A binder for this site on bacterial orotate phosphoribosyltransferase faces two chemical tasks: covering exposed leucine, valine and aromatic side chains, and satisfying the histidines and positively charged residues around them. Here a helical minibinder of 66 residues is edited, and each variant is compared with the baseline, the best design up to that point. All structures and binding effects below are inferred by computation, not observed.

Target sequence: MRCLNCRCFSIKTFCKSCKKILSEHTLSKREFNGFKVYSFYKYSDIKNLIHSKHHLHGVFIYKNLAKLSFTKFAKTFKFNQKILAIPLDDNIKSDYSHTAILAKALNSSEIKPIYNALRANSYVKYSGKSLKFRLKNKRDFKIFKKINKPVILVDDLITTGSTMKEAFKVCQKAGINVLFGLTLADAKE

Starting binder: DDDDEELIRRMARSHAALIRRNPEARRYYFRQIVEYDLELEEFRRYLELLLRKLGVDRAQVRREVQ

The two are predicted to dock like this:
Amino acid sequence: MRCLNCRCFSIKTFCKSCKKILSEHTLSKREFNGFKVYSFYKYSDIKNLIHSKHHLHGVFIYKNLAKLSFTKFAKTFKFNQKILAIPLDDNIKSDYSHTAILAKALNSSEIKPIYNALRANSYVKYSGKSLKFRLKNKRDFKIFKKINKPVILVDDLITTGSTMKEAFKVCQKAGINVLFGLTLADAKE
Amino acid sequence: DDDDEELIRRMARSHAALIRRNPEARRYYFRQIVEYDLELEEFRRYLELLLRKLGVDRAQVRREVQ
């Protein structure tokens, strides 16, 4: 068996060495008009792991990566009330997506993941042996559930921040208290 | 653990639903199943679960990809 990060011999998804490296977070912050988004990694450091979402084995990469990041955050996070983790879901036909894996990893005594609550359309083009992704307009976020608790917005990647900003705006218009956003990676230019 | 198994089952359901509704996704993922060389026991069980949800076996997958 081979480690899915470095390809060395491993009986686990990540070998012991890669697990140690991936447990050391760079941590970064974006801010948009008082709305803060925190990220665990530089995108350049985990780019291939992020892109695994286009492959069936990506489920296991995201599961293990989330345990090293989101789950660790949840263990130390304290708040005076229960809060919800809401994934930015671009898969409109299921309860689970790769962002839902990240939100599930936040599950704790203080944080509860809520799936299929906030969705946007996405467009994926499949072409022979390769996969081309085109994300359709993220400004089509819609709320499908009543939300009466403070929220963390969860996504896998932040680039320009436009996706997180649009999700935040939709939540604000609905009277939802958004505490912050949380992503695996930041593609800061 | 039991939470991990629930996640895996729900993800397999999600992949199966996508494969059912989109013929191009079906071809893409079936080719990936045929060409996959990963010796991860969790992933092998995931593939078996996925194929069961789709009602197909590996022989049918191979025939469709050719």
């Amino acid at each position: 068996m081979r480690c899915l990060n470095c390809r060395c011999f491993s009986i686990k998804t990540f070998c012991k060495s890669c697990k140690k490296i991936l447990s050391e977070h760079t941590l970064s912050k974006r801010e948009f008009n008082g709305f803060k988004v925190y990220s665990f990694y530089k995108y350049s450091d985990i780019k291939n792991l992020i892109h695994s979402k286009h492959h069936l084995h990506g489920v296991f990469i995201y599961k293990n990566l989330a345990k090293l990041s989101f789950t660790k955050f949840a263990k130390t996070f304290k708040f005076n009330q229960k809060i919800l983790a809401i994934p930015l879901d671009d898969n409109i036909k299921s309860d689970y997506s790769h962002t839902a894996i990240l939100a599930k990893a936040l599950n704790s005594s203080e944080i509860k993941p809520i799936y299929n609550a906030l969705r946007a359309n996405s467009y994926v083009k499949y072409s022979g042996k390769s996969l081309k992704f085109r994300l359709k307009n993220k400004r089509d976020f819609k709320i499908f559930k009543k939300i009466n608790k403070p929220v963390i917005l969860v996504d896998d990647l932040i680039t320009t921040g436009s996706t997180m900003k649009e999700a935040f705006k939709v939540c604000q218009k609905a009277g939802i208290n958004v505490l912050f956003g949380l992503t695996l990676a930041d593609a800061k230019e | 653990d039991d939470d991990d198994e629930e996640l895996i089952r729900r993800m397999a359901r999600s992949h199966a639903a996508l494969i059912r509704r989109n013929p191009e996704a079906r071809r893409y993922y079936f080719r990936q199943i045929v060409e996959y060389d990963l010796e991860l026991e969790e992933f092998r069980r995931y593939l078996e679960l996925l194929l069961r949800k789709l009602g197909v076996d590996r022989a049918q997958v191979r025939r469709e990809v050719q």

Trial 1 tests Ala25Ile/Gln32His, both in the binder's second helix. Ala25 rests against target Tyr126, while Gln32 hydrogen-bonds to target His55 and the backbone of Leu56. The sequence containing these edits is predicted to bind far more loosely. No reliable pose emerges. A rigid imidazole may fail to reproduce glutamine's hydrogen bonds, or isoleucine may crowd the tyrosine.

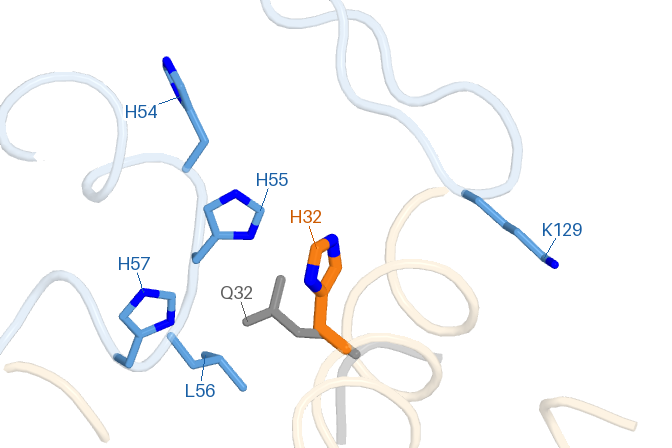
Gln32His, overlaid on the earlier pose near target His55 and Leu56, with the old side chain gray, the new one orange and target residues blue. Each close-up shows one of several predicted models, with close polar atoms joined by dashes; the description keeps to bonds found in a majority of the models.

Trial 2, Ala25Phe/Leu40Gln, changes the same alanine and a loop leucine that grazes target Met1, Ile11 and Thr13. Introducing the pair is expected to lower binding greatly. The complex again cannot be modelled with confidence. Both larger residues at binder position 25 accompany losses, suggesting limited room, although neither is tested alone.

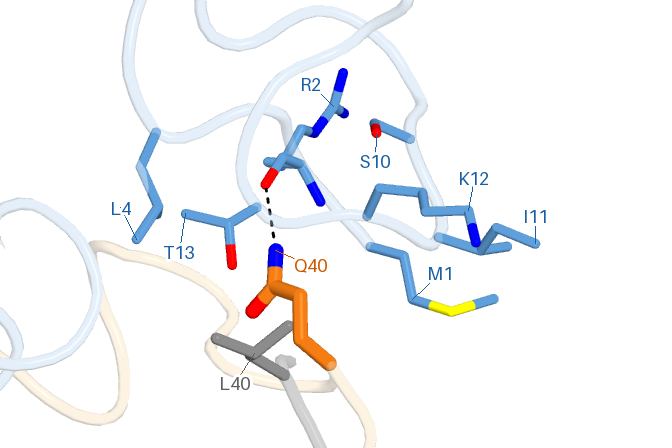
Leu40Gln near target Met1, Ile11 and Thr13.

Trial 3 is Ser14Arg/Tyr29Ile. Ser14, in the first helix, hydrogen-bonds to target Ser94 and the Tyr96 backbone; Tyr29, in the second, lies against target Leu56 and Tyr126. Predicted binding shows a loss relative to the baseline. Arg14 forms a salt bridge with target Asp95, but Ile29 only brushes Leu56. The binder shifts, and its Leu7 and Met11 give up some packing, which may outweigh the new charge pair.

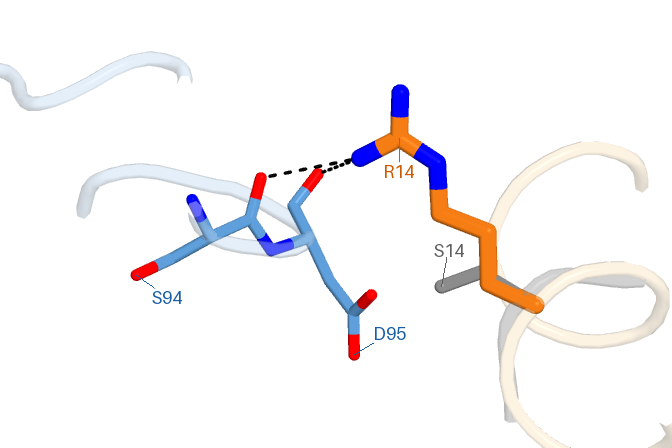
Ser14Arg beside target Ser94 and Asp95, with the old binder overlaid on the new pose.

Trial 4 combines Gln32Glu/Glu41Pro. Gln32 bonds to target His55 and Leu56, whereas Glu41, at the start of the third helix, hardly reaches target Met1. Incorporating these edits is predicted to boost affinity greatly, and the variant becomes the baseline. Glu32 keeps the hydrogen bonds, Pro41 remains peripheral, and binder Glu42 gains a hydrogen bond to target Thr13. A carboxylate may be a better acceptor here, and proline may steady the helix's first turn; their contributions cannot be separated.

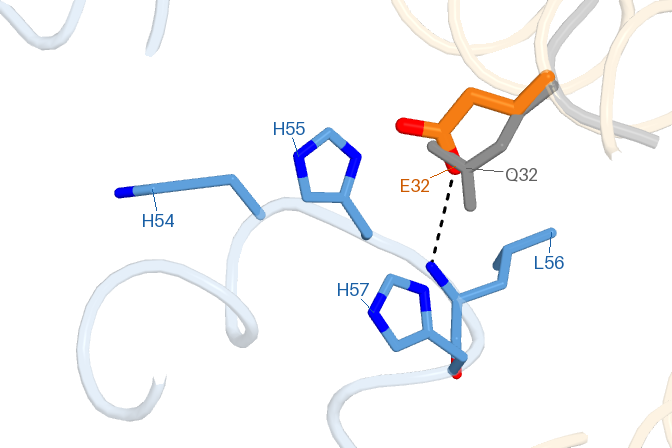
Gln32Glu beside target His55 and Leu56.

Trial 5 tests Met11Val/Leu38Phe. Met11 extends from the first helix to target Val59, Tyr96, Ser97 and Ile101, and loop residue Leu38 contacts target Leu4 and His57. With these edits installed, the design is predicted to be a far inferior binder. Val11 retains only Val59 and Tyr96, Phe38 moves to target Leu56, and binder Asp4 loses its salt bridge to target Lys67. Valine is probably too short, and its branching suits helices poorly.

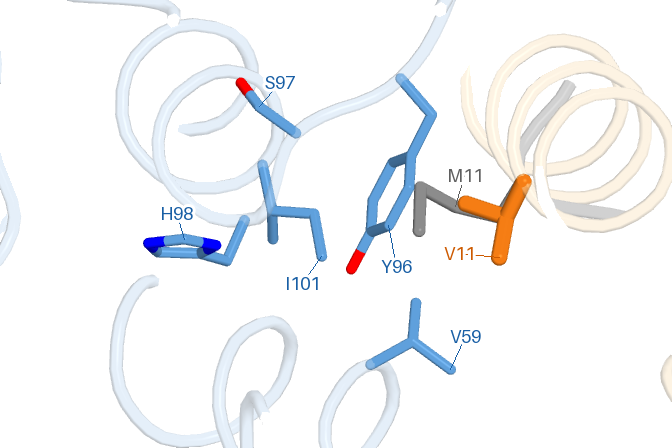
Met11Val among target Val59, Tyr96, Ser97 and Ile101.

Trial 6, Tyr28Arg/Glu32Lys, alters the second helix. Tyr28 bonds to the backbone of target His54 and lies against Tyr126, Ser130 and Leu131; Glu32 engages target His55 and Leu56. This sequence is predicted to bind much more loosely, with no dependable pose. Lysine cannot accept hydrogen bonds as glutamate does, and added positive charge near target Lys129 may be repelled.

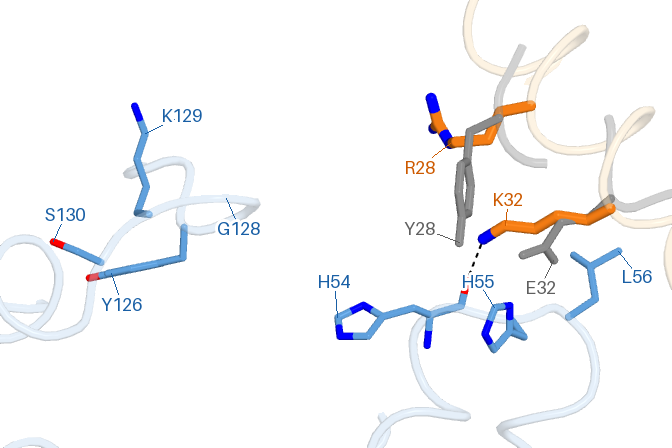
Tyr28Arg/Glu32Lys near target His54, His55, Tyr126 and Lys129.

Trial 7 is Ser14Arg/Leu38Gly. Ser14 bonds to target Ser94 and Tyr96, and Leu38 contacts target Leu4 and His57. Introducing these edits is expected to raise binding, and both join Glu32 and Pro41 in the baseline. Arg14 has no stable partner, and Gly38 only skims the target's N-terminus. However, the pose shifts, and binder Asp37 gains a backbone-to-backbone hydrogen bond with target Arg2. Glycine's flexibility may let the loop settle there, though the arginine could also contribute.

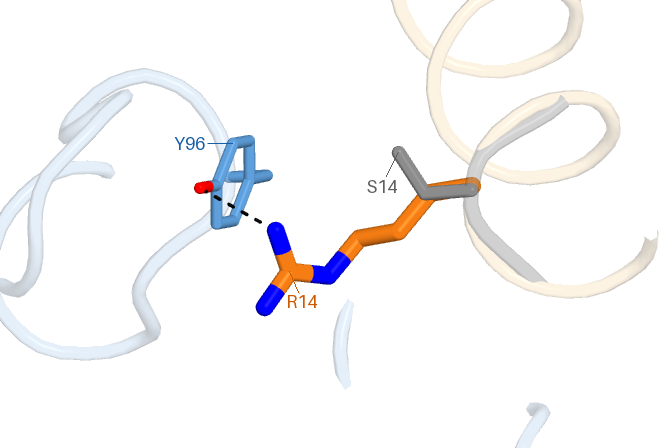
Ser14Arg near target Tyr96, with the old binder overlaid on the new pose.

Trial 8 tests Arg14Ser/Glu42Asn. Arg14 has no persistent contact, while Glu42, in the third helix, leans on target Phe60. The computed result is a large loss of binding relative to the baseline, and the pose is uncertain. Asparagine offers the ring less aliphatic surface and favors helices less, but the restored serine may share responsibility.

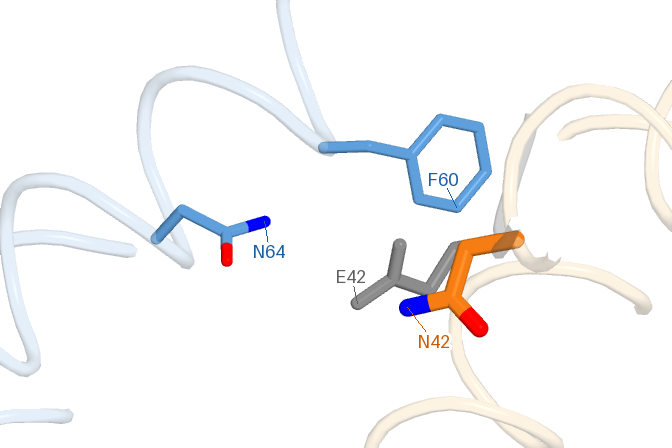
Glu42Asn, overlaid on the earlier pose near target Phe60 and Asn64.

Trial 9 is Glu32Asp/Pro41Ile. Glu32 bonds to target His55 and the Leu56 backbone, and Pro41 grazes target Thr13. Incorporating the pair is predicted to reduce affinity sharply, leaving no trustworthy pose. Aspartate preserves the charge but is a methylene shorter, so reach may matter. Removing proline could also loosen the junction between loop and helix.

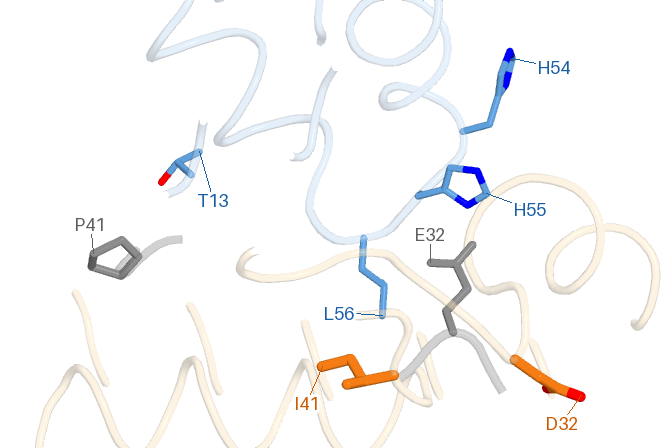
Glu32Asp/Pro41Ile, overlaid on the earlier pose near target Thr13, His55 and Leu56.

Trial 10, Arg14Ser/Gln60Thr, changes residues in the first and fourth helices that lack steady target contacts. With these edits installed, the design is modelled as a much poorer binder. Ser14 only brushes target Ser94 and Asp95, and Thr60 finds no partner. The pose shifts, separating binder Asp37 from target Arg2 and Arg7. Both variants restoring serine fare badly, hinting that Arg14 indirectly supports the present pose, but its contacts do not explain how.

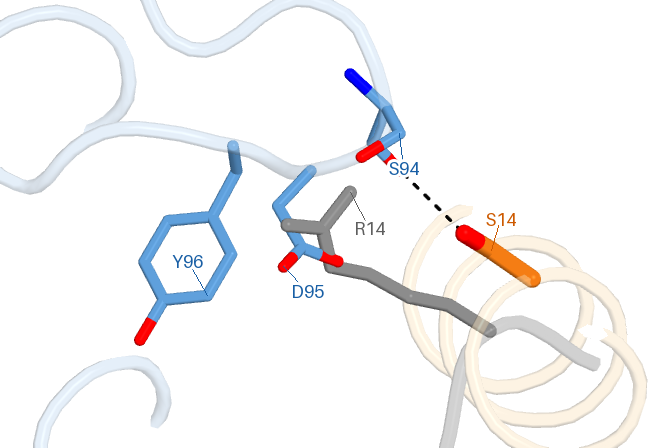
Arg14Ser near target Ser94, Asp95 and Tyr96.

Trial 11 tests Leu7Asn/Asp37Leu. Leu7, in the first helix, covers target Val59 and Phe60; Asp37 bonds to the backbone of target Arg2 and forms a salt bridge with Arg7. The resulting sequence is predicted to bind far more loosely and cannot be placed reliably. The edits probably mismatch both surroundings, putting an amide against hydrocarbon and a hydrocarbon beside arginines.

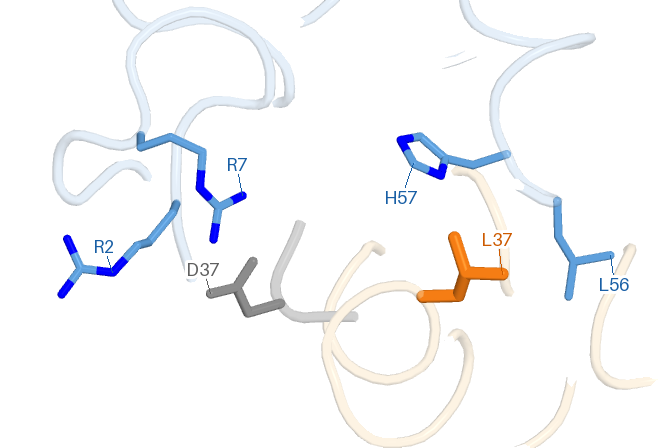
Asp37Leu, overlaid on the earlier pose near target Arg2 and Arg7.

Trial 12 is Leu7Gly/Tyr36Phe. Leu7 contacts target Val59 and Phe60, and loop residue Tyr36 lies against target Leu4 and His57. Introducing these edits is expected to lower binding greatly, and no convincing pose results. Glycine removes the packing side chain and tends to destabilize helices, a likelier cause than the lost tyrosine hydroxyl, although neither edit is isolated.

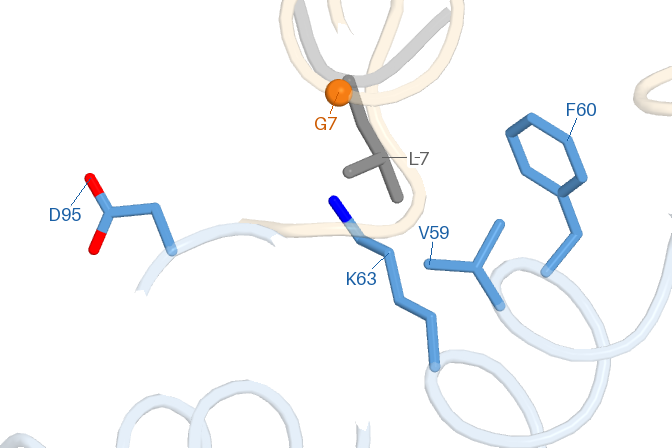
Leu7Gly, overlaid on the earlier pose near target Val59 and Phe60.

Trial 13 combines His15Met/Phe43Ala. His15, in the first helix, touches target Leu56, while Phe43, in the third, spans target Leu56, His57 and Phe60. Predicted binding falls far below the baseline, with no well-defined pose. Alanine would leave a gap at the center of the hydrophobic patch, which may be enough regardless of the methionine.

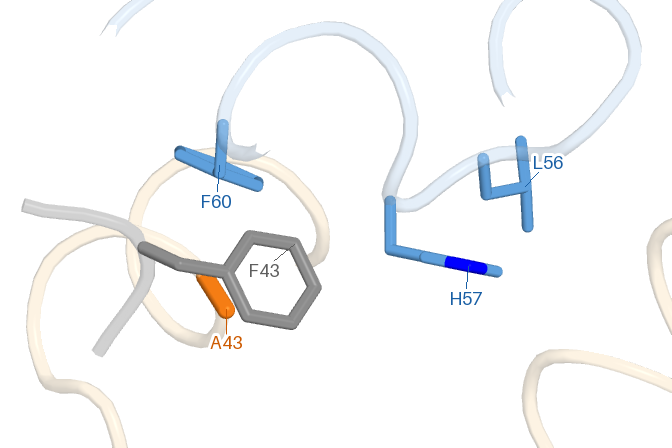
Phe43Ala beside target Leu56, His57 and Phe60.

Trial 14 tests Glu39Gln/Glu42Leu. Loop residue Glu39 contacts target Met1 and Ile11 and hydrogen-bonds through its backbone to Thr13; Glu42 rests on target Phe60. Incorporating the pair is predicted to reduce affinity. Leu42 still meets Phe60, but the pose shifts, Gln39 disengages, and binder Asp37 leaves target Arg2. The first helix gains packing, apparently too little to compensate. Removing negative charge may weaken the loop's attraction to this basic region.

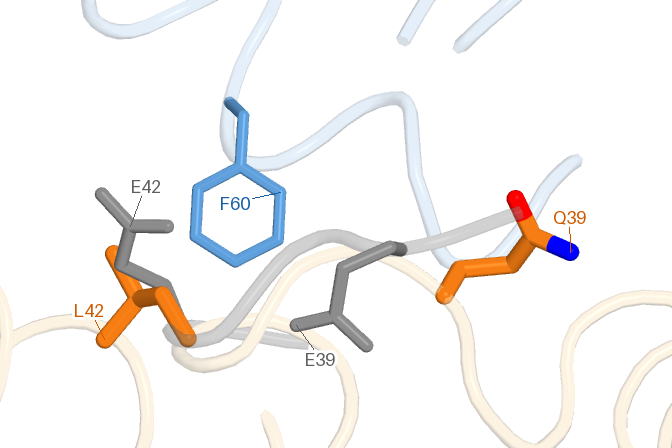
Glu39Gln/Glu42Leu with target Phe60, the old binder overlaid on the new pose.

Trial 15, Asp3Pro/Arg10Lys, alters the first helix. Asp3 forms salt bridges with target Lys63 and Lys104, and Arg10 pairs with target Asp95 while lying against Tyr96. With these edits installed, the design is predicted to be a far inferior binder, with an unresolved pose. Proline cannot make the salt bridges, and lysine, though still positive, lacks the flat guanidinium group that may suit this spot.

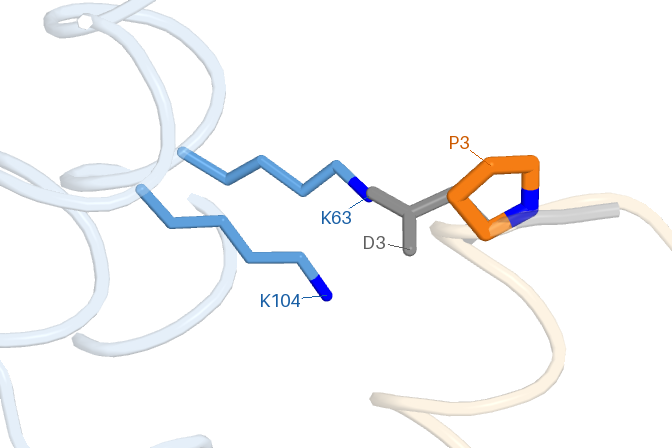
Asp3Pro, overlaid on the earlier pose near target Lys63 and Lys104.

Trial 16 is Leu7Val/Leu40Ser. Leu7 covers target Val59 and Phe60, and Leu40 now sits against target Leu4, Phe60 and Ile61. The sequence containing these edits is predicted to bind much more loosely, without a credible pose. Both replacements are smaller and probably leave the surface around Phe60 poorly covered.

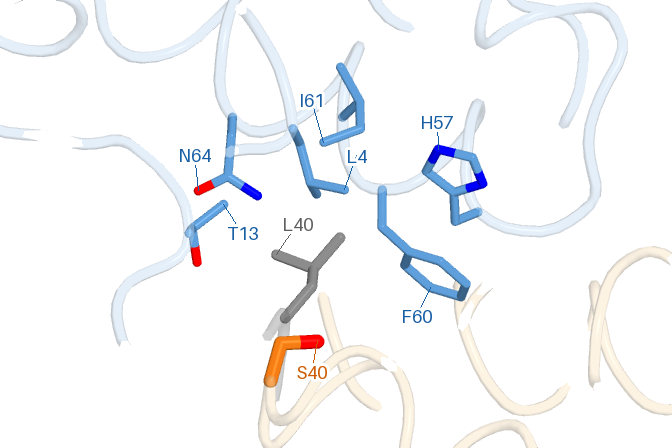
Leu40Ser, overlaid on the earlier pose near target Leu4, Phe60 and Ile61.

The best design overall is that of trial 7, carrying Ser14Arg/Gln32Glu/Leu38Gly/Glu41Pro. It is predicted to bind far better than the starting design, through a confidently modelled interface.

Final binder: DDDDEELIRRMARRHAALIRRNPEARRYYFREIVEYDGELPEFRRYLELLLRKLGVDRAQVRREVQ

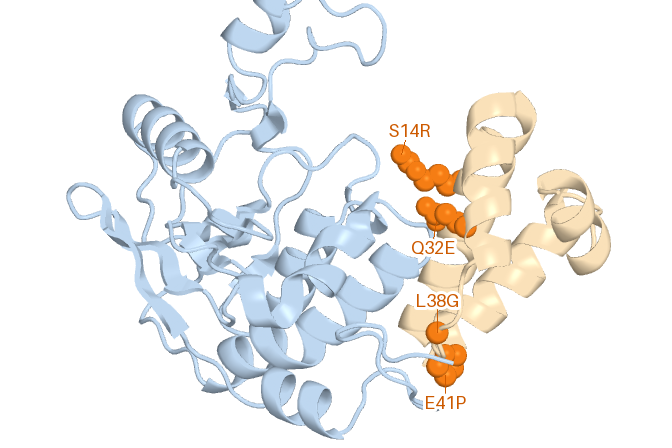
The final complex, with the target pale blue, the binder pale orange and side chains that differ from the start as orange spheres.

The predictions favor substantial nonpolar side chains over target Leu56, Val59 and Phe60, supplied by binder Leu7, Met11, Leu40 and Phe43, with support from Tyr29, Ile33 and Tyr46. At binder position 32 they favor glutamate, an acceptor long enough to reach target His55 and the Leu56 backbone. Around this center, charges are complementary: binder Asp3 and Asp4 face target Lys63, Lys67 and Lys104, binder Arg10 meets target Asp95, and binder Asp37 meets target Arg7. The preferred loop, with Gly38 and then Pro41, lays the backbone of Asp37 and Glu39 against target Arg2 and Thr13, and Arg14 appears worth keeping despite having no steady partner.

Because every trial pairs edits, individual assignments remain inferences. Taken together, the predictions argue against shrinking the hydrophobic anchors or making them polar, shortening Glu32 or reversing its charge, and removing the acidic residues that face the target's basic rim.